# Mutating a nanobody against a Parcubacteria four-helix bundle

The target is a four-helix bundle protein from the Parcubacteria group, possibly one domain of a larger protein. The binder is a 124-residue nanobody, numbered sequentially along its chain rather than by an antibody convention.

Target sequence: MFRFEELDIWRLSVDYGKGCYAIASEFPKHELFALGSQLRRASLSISNNIAEGSVGSSANFKKYINTAIGSVLETVNILNFAYEIGYINLDIKKEKYNQAELLIKKMRSFANSLD

Starting design: QVKLEESGGGLVQAGGSLRLSCAASERSFSGYAMAWFRQAPGAEREFVAVIGWNGEVTYYADSVKGRFTISRDNAKVTVYLQMNNLKREDTAVYFCAVALRGALQDKEEYFDYWGQGTQVTVSS

In silico complex, binder last:
Amino acid sequence: MFRFEELDIWRLSVDYGKGCYAIASEFPKHELFALGSQLRRASLSISNNIAEGSVGSSANFKKYINTAIGSVLETVNILNFAYEIGYINLDIKKEKYNQAELLIKKMRSFANSLD
Amino acid sequence: QVKLEESGGGLVQAGGSLRLSCAASERSFSGYAMAWFRQAPGAEREFVAVIGWNGEVTYYADSVKGRFTISRDNAKVTVYLQMNNLKREDTAVYFCAVALRGALQDKEEYFDYWGQGTQVTVSS
Repeated sequence: MFRFEELDIWRLSVDYGKGCYAIASEFPKHELFALGSQLRRASLSISNNIAEGSVGSSANFKKYINTAIGSVLETVNILNFAYEIGYINLDIKKEKYNQAELLIKKMRSFANSLD
Repeated sequence: QVKLEESGGGLVQAGGSLRLSCAASERSFSGYAMAWFRQAPGAEREFVAVIGWNGEVTYYADSVKGRFTISRDNAKVTVYLQMNNLKREDTAVYFCAVALRGALQDKEEYFDYWGQGTQVTVSS
């Protein structure tokens, strides 16, 4: 078992990303290589950065965690845009927003513990 | 011209189950989100459930979560509503609807085509 597989932030980021993938799959078909592609890429980048950063120094890991946080925020922006153009309702947006907030909080707490 | 036709309504005892079906005459409707709404006498039409065109995302009104299940069969261009543990409060005319924008939405204004409705009556 690799180090990253033992981390709560990794499991939470995978679960969050799976939810975003499901939402992206329901966008109108013309979004497959547009908004849908952007949401899928940003979602996977979250856990990818955690896994990649786990092999280095604490300072390097913090850098990768900060990048992962950026990817969470990118998904929040895309989901807000999807809401604005009518692809998802407010409650779906709010649920993902709350999950993103919790995930970022845990990622920041983990990064701080690496001091 | 009827594009959506609901069936499966009827009289059922409280605690019982019913399965509603809604068949679309337009093949293209398999590419759009579909939903169930209901209207009790003297009330405004209210959202029940929606399913995305790909069938991976569903969303339910709080009043029916855990009791109702929306599903779809795109080969038949049909959406279903399995209603379990029915209550008197579930008595209403049930309508299916299609959102041409492919939206996972819960407000009437996002839905472009509507069926004529099927009556569900839950007796005590």

The starting design sits on the target through two loops. In CDR2, the backbone from Trp53 to Val57 forms hydrogen bonds to target Glu26, while Tyr59 reaches target Asn89, Asp91 and Ile92. In CDR3, Leu104, Gln105 and Asp106 lie along the target loop from Gly86 to Asn89.

All structures and binding effects here are computed, and none has been tested experimentally. Each mutation is made in the working design, the best one so far, and compared with it.

## Gly102Leu

With Gly102Leu introduced in CDR3, the predicted affinity for the target falls sharply. The glycine has no steady target contact, and the leucine variant has no reliable pose. A bulky side chain may crowd the loop or disturb its shape. Gly102 stays.

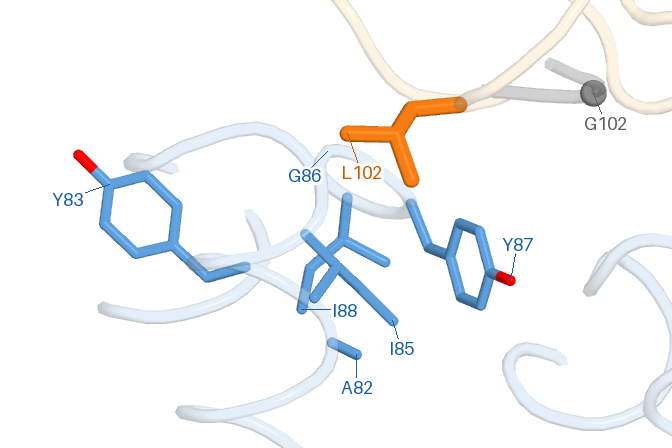
Gly102Leu laid onto the earlier pose near target Gly86, Tyr87 and Ile88, with the old residue gray, the new one orange and target residues blue. These views use one predicted model apiece and draw its polar contacts as dashes; the discussion ignores those that don't recur across predictions.

## Val57Gln

Carrying Val57Gln, the binder is predicted to interact more weakly with the target than the working design does. Val57 in CDR2 rests against target Ala22 and Glu26, and its backbone bonds to Glu26. The glutamine variant cannot be placed with confidence. A longer, polar side chain probably suits this spot less well than a compact hydrophobic one, and valine is kept.

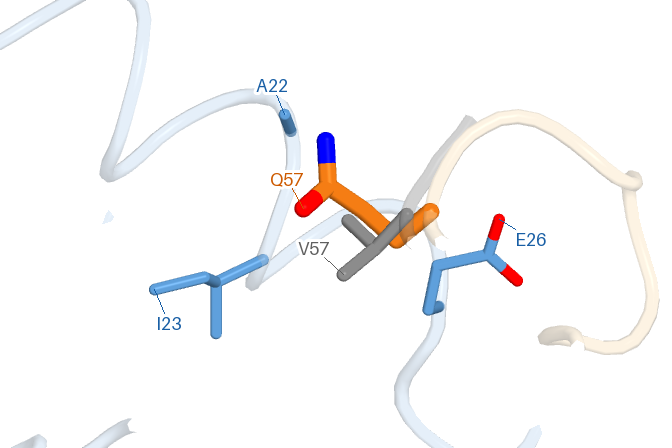
Val57Gln beside target Ala22, Ile23 and Glu26.

## Asp106Asn

Engineered into the working design, Asp106Asn tightens predicted binding. Asp106 in CDR3 touches target Asn89 but puts a negative charge near target Asp91. Asparagine, neutral and nearly the same shape, keeps the Asn89 contact, so the gain likely comes from removing the repulsion. Asn106 joins the working design.

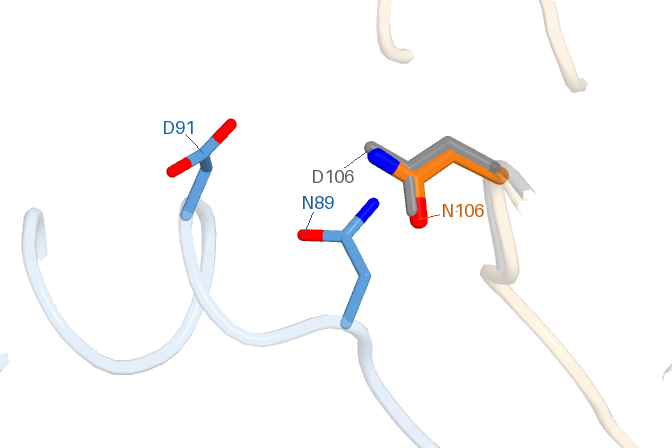
Asp106Asn with target Asn89 and Asp91.

## Trp53Arg

Judged against the working design, the Trp53Arg variant has a firmer predicted hold on the target. Trp53 in CDR2 lies against target Glu26 and Lys29 and donates hydrogen bonds to the backbone of Glu26 and Phe27. Arginine keeps the Lys29 contact and the bond from its own backbone to Glu26, while its side chain bonds to the backbone of Ser25 and Phe27. Binder Asn54 also shifts its hydrogen bond from the side chain of target Ser25 to the backbone.

Arginine's long reach and multiple donors plausibly suit the carbonyls exposed at this helix end. Arg53 is carried forward.

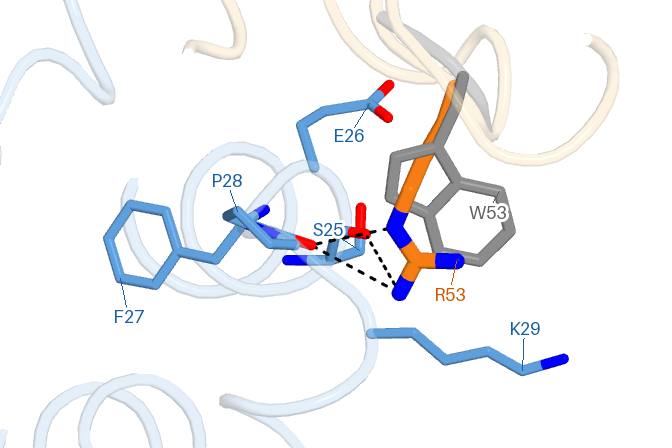
Trp53Arg with the target stretch from Ser25 to Lys29.

## Leu104Ser

The Leu104Ser variant is predicted to bind the target much worse. Leu104 in CDR3 nestles against target Glu26, Ile88 and Ile92, and its backbone pairs with that of Tyr87 and Asn89. With serine, no dependable pose emerges. A small polar side chain presumably cannot cover the hydrophobic surface of the two isoleucines. Leucine remains.

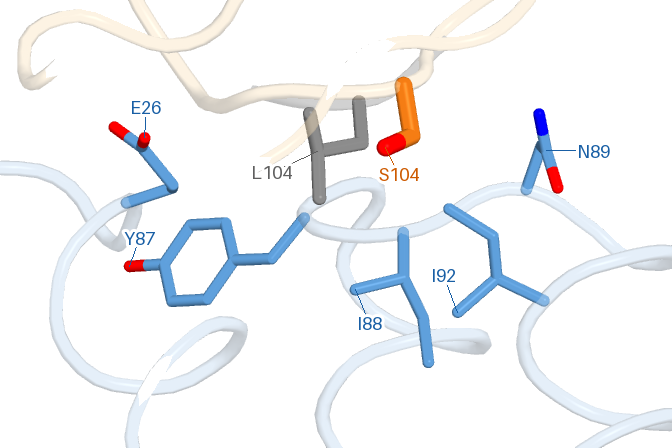
Leu104Ser among target Glu26, Ile88 and Ile92.

## Ala103Trp

The predicted effect of Ala103Trp is that binding gets far weaker. Ala103 in CDR3 touches target Tyr87, and tryptophan touches both Tyr87 and Gly86. The added contact does not explain the loss, though the large ring may strain the fit of the neighboring loop residues. The working design keeps alanine.

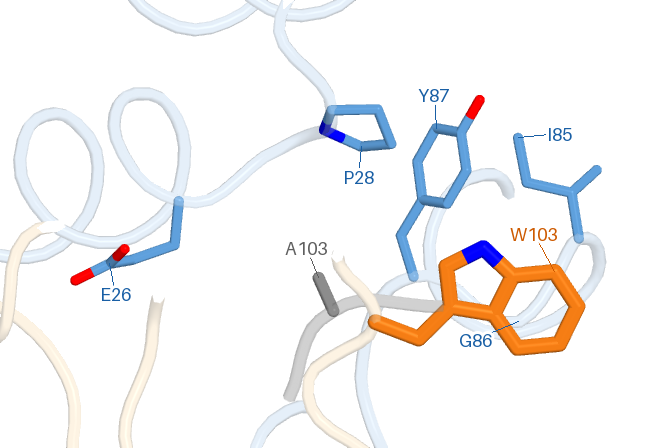
Ala103Trp near target Pro28, Gly86 and Tyr87.

## Asn54Arg

With Asn54Arg introduced, the computed affinity holds about steady. Asn54 in CDR2 hydrogen-bonds to the backbone of target Ser25. Arginine gives up that bond and instead lies against Ser25 and Glu26, while the bond from the binder backbone to Glu26 survives. The exchange appears roughly even, so Asn54 stays.

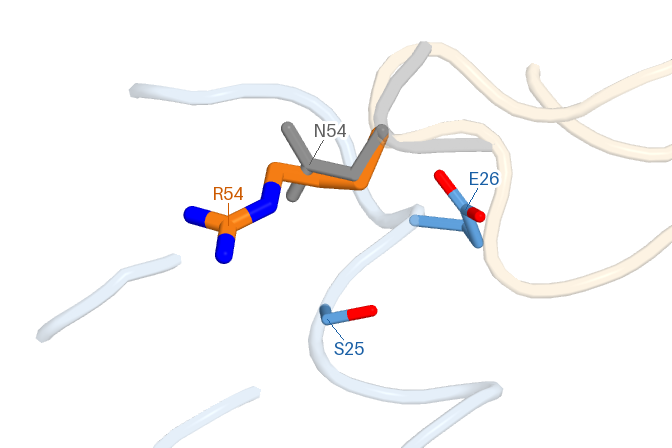
Asn54Arg beside target Ser25 and Glu26.

## Glu56Leu

Carrying Glu56Leu, the binder forms a predicted interaction that roughly matches that of the working design. Glu56 in CDR2 touches target Ala22 and bonds through its backbone to target Glu26. Leucine loses the first contact and keeps the second, which suggests that the backbone matters more here than the side chain. The mutation is not adopted.

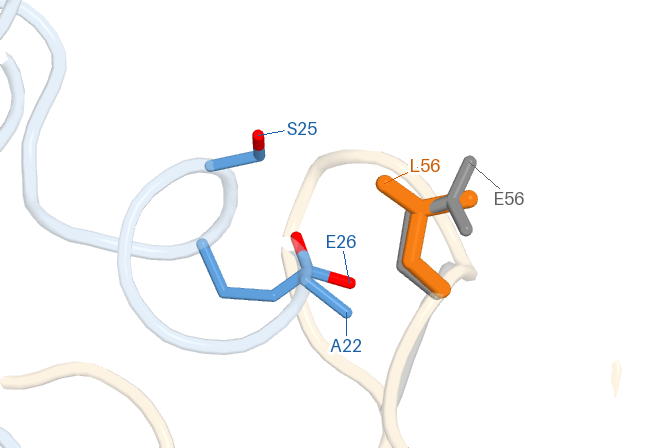
Glu56Leu near target Ala22, Ser25 and Glu26.

## Gly52Leu

Placed in the working design, Gly52Leu greatly loosens predicted binding. Gly52 only grazes target Glu26, but it directly precedes the CDR2 stretch that surrounds that residue. The leucine variant has no trustworthy pose, perhaps because the side chain intrudes on the space Glu26 needs. Glycine is retained.

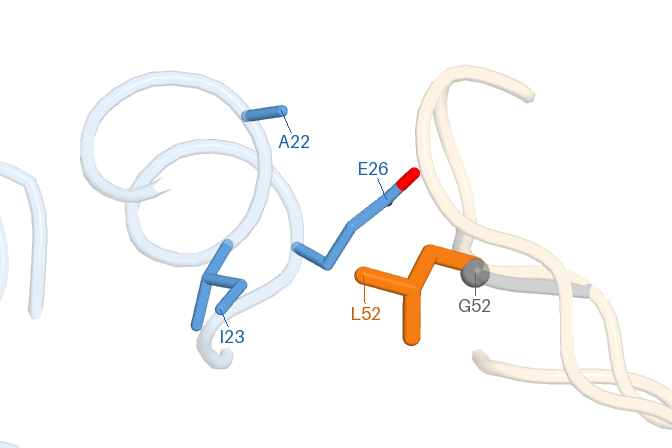
Gly52Leu overlaid on the earlier pose, with target Ala22, Ile23 and Glu26.

## Arg53Asn

Next to the working design, the Arg53Asn variant has a far looser predicted hold on the target. Asparagine preserves the bond from the binder backbone to target Glu26, but loses arginine's bonds to the Ser25 and Phe27 backbone and its contact with Lys29. It is probably too short to reach what both arginine and tryptophan can. Arg53 stays.

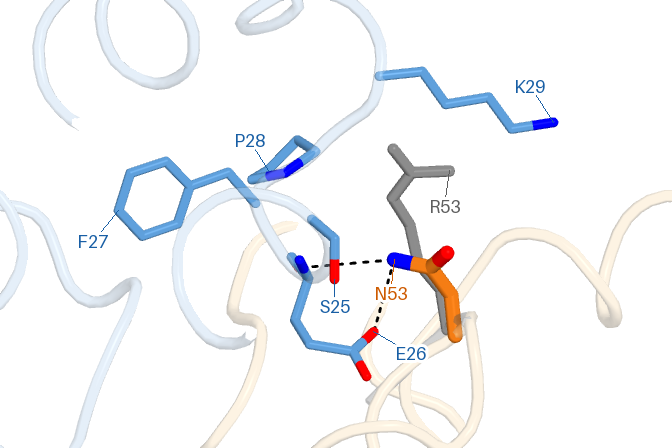
Arg53Asn alongside target Ser25, Glu26, Phe27 and Lys29.

## Leu104Gly

The Leu104Gly variant is expected to bind much more poorly. Glycine removes the side chain that meets target Glu26, Ile88 and Ile92, and the modeled pose becomes uncertain. Like serine, glycine could in principle still pair with the target backbone, so the two results point to leucine's hydrophobic bulk as an anchor. Leu104 is kept.

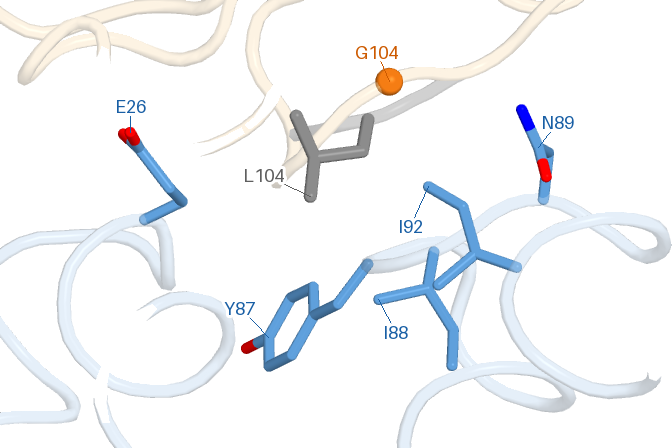
Leu104Gly with target Glu26, Ile88, Asn89 and Ile92.

## Tyr59Leu

The expected effect of Tyr59Leu is weaker binding. Tyr59 in CDR2 spans target Asn89, Asp91 and Ile92 and hydrogen-bonds to Asp91. Leucine reaches only Ile92, and binder Asn106 also loses its contact with Asn89. This partly polar patch seems to favor tyrosine's broad ring and hydroxyl over a purely aliphatic side chain. Tyrosine remains.

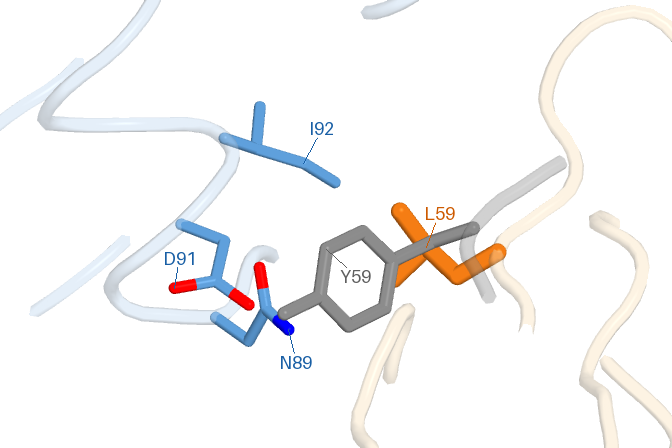
Tyr59Leu facing target Asn89, Asp91 and Ile92.

## Gly52Gln

With Gly52Gln introduced, the predicted affinity drops steeply. Where glycine just brushes target Glu26, glutamine leaves the binder without a well-defined pose. A polar side chain fares as poorly as leucine, which implicates size or backbone geometry more than polarity. Gly52 stays.

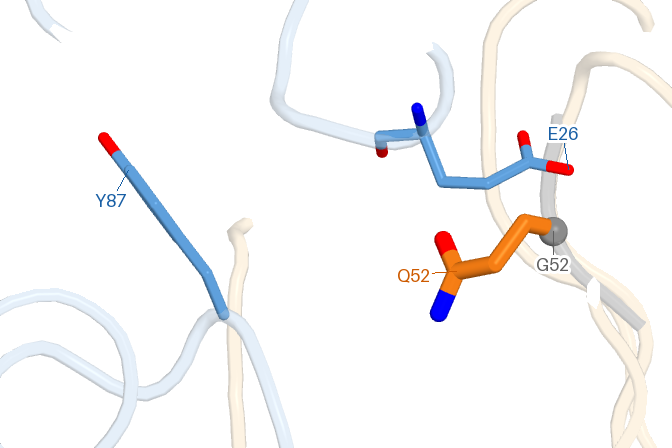
Gly52Gln superimposed on the earlier pose, near target Glu26 and Tyr87.

## Gly102Ser

Carrying Gly102Ser, the binder forms a stronger predicted interaction than the working design. Gly102 at this stage skims target Gly86, and serine lightly touches Pro28, Gly86 and Tyr87. Binder Ala103 gains a contact with target Glu26, and the Leu104 backbone gains a hydrogen bond to target Asn89, although Arg53 loses its bond to the Ser25 backbone.

Serine's own contacts are faint, so it may help by settling CDR3 against the target while being small enough to fit where leucine apparently does not. Ser102 enters the working design.

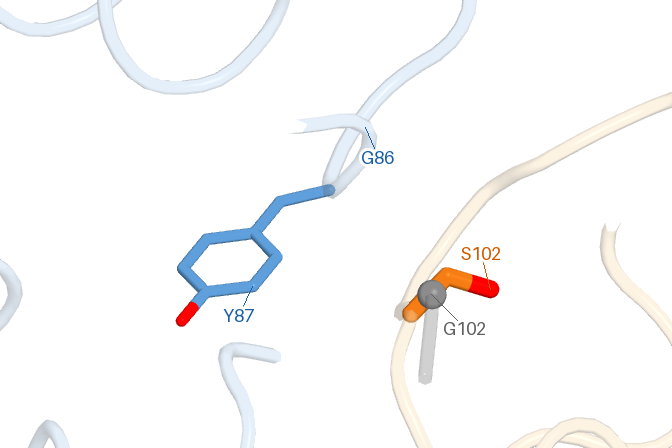
Gly102Ser beside target Gly86 and Tyr87.

## Asn54Asp

Built into the working design, Asn54Asp loosens predicted binding severely. Aspartate still touches target Ser25 and keeps the backbone bond to Glu26, but it loses asparagine's bond to the Ser25 backbone and brings a negative charge close to Glu26. Binder Ala103 loses its Glu26 contact, while Arg53 regains its Ser25 bond.

Arginine at position 54 also lacks asparagine's bond, at no evident cost, so charge repulsion is the likelier cause. Asn54 is retained.

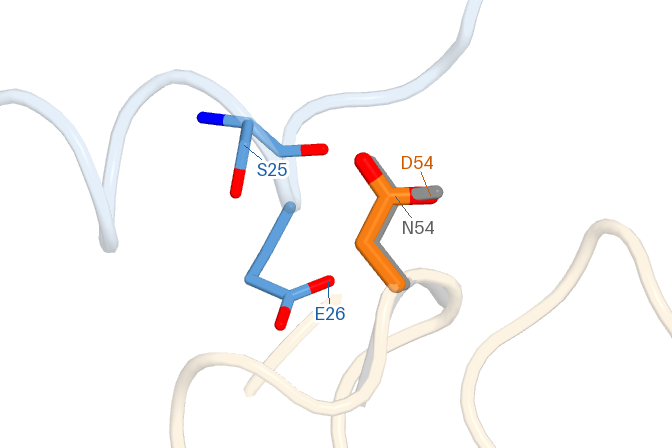
Asn54Asp next to target Ser25 and Glu26.

## Asn106Met

Compared with the working design, the Asn106Met variant has a much looser computed hold on the target. Both side chains touch target Asn89, and binder Arg53 recovers its bond to the Ser25 backbone, so the contacts do not account for the drop. A long hydrophobic side chain may simply suit this polar spot poorly. Asn106 stays.

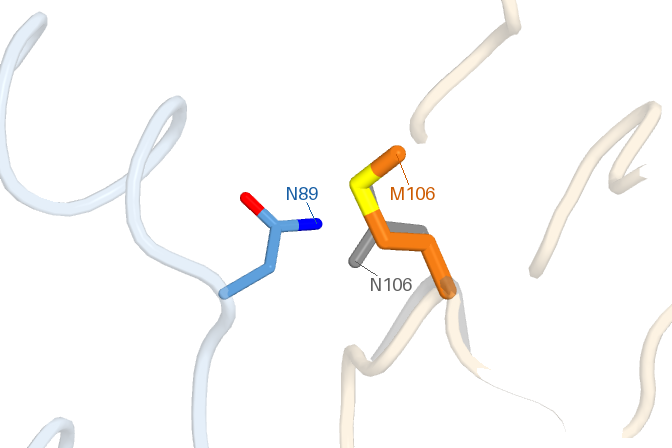
Asn106Met with target Asn89.

## Gly52Ile

The Gly52Ile variant is predicted to bind far worse. Glycine's slight contact with target Glu26 gives way to a complex that cannot be modeled reliably. As with leucine and glutamine, the side chain probably lacks room or distorts CDR2. Glycine is kept.

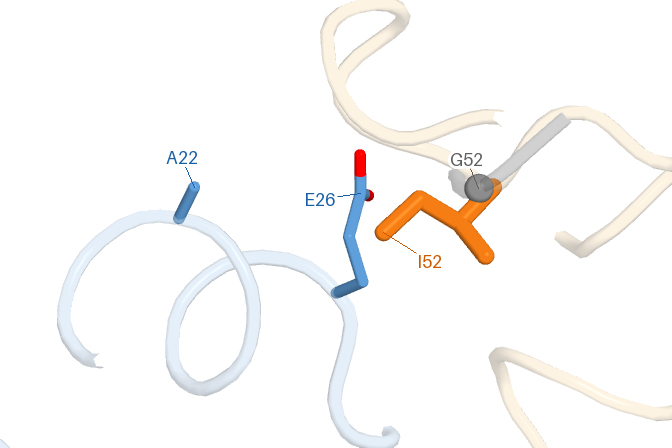
Gly52Ile laid onto the earlier pose, near target Ala22 and Glu26.

## Tyr110Phe

The computed effect of Tyr110Phe is that binding gets neither clearly stronger nor weaker. Tyr110 in CDR3 rests on target Gly86, which phenylalanine only grazes, and binder Arg53 regains its bond to the Ser25 backbone. The hydroxyl appears to contribute little. With no gain, Tyr110 remains.

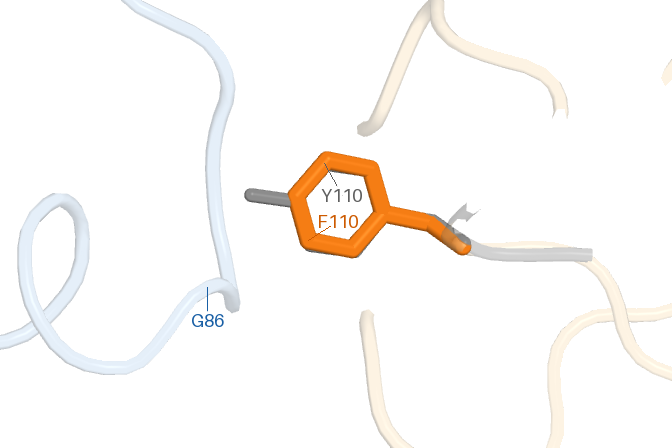
Tyr110Phe beside target Gly86.

## The final design

The best design overall carries Trp53Arg, Gly102Ser and Asp106Asn. It is predicted to bind far better than the starting design, and its interface is modeled with confidence.

Final design: QVKLEESGGGLVQAGGSLRLSCAASERSFSGYAMAWFRQAPGAEREFVAVIGRNGEVTYYADSVKGRFTISRDNAKVTVYLQMNNLKREDTAVYFCAVALRSALQNKEEYFDYWGQGTQVTVSS

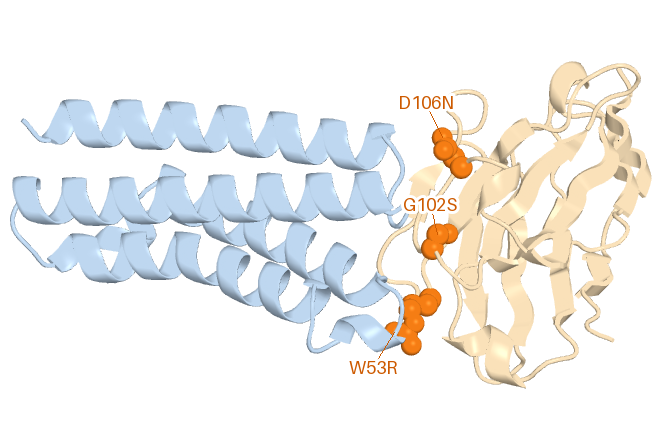
The whole final complex, with the target pale blue, the binder pale orange and the side chains that differ from the start as orange spheres.

## What this target wants from a binder

The predictions favor a binder that surrounds target Glu26 with backbone hydrogen bonds from positions 53 to 57 of CDR2. That arrangement does best with glycine at 52, a long hydrogen-bond donor such as arginine at 53, and compact, hydrophobic valine at 57 against target Ala22 and Ile23. Tyrosine at 59 extends the interface to target Asp91 and Ile92.

In CDR3, the models favor leucine at 104 against target Ile88 and Ile92, with positions 103 to 105 hydrogen-bonding along the target's loop backbone. Small residues suit the approach to this anchor, serine at 102 and alanine at 103, while neutral, polar asparagine suits 106. There is some freedom elsewhere, since arginine at 54, leucine at 56 and phenylalanine at 110 each leave predicted binding about the same.

The predictions argue against bulk at 52, 102 or 103, against shortening the side chains at 53, 59 or 104, and against glutamine at 57 or methionine at 106. They also disfavor negative charge at 54 and 106, where it sits close to target Glu26 and Asp91, respectively.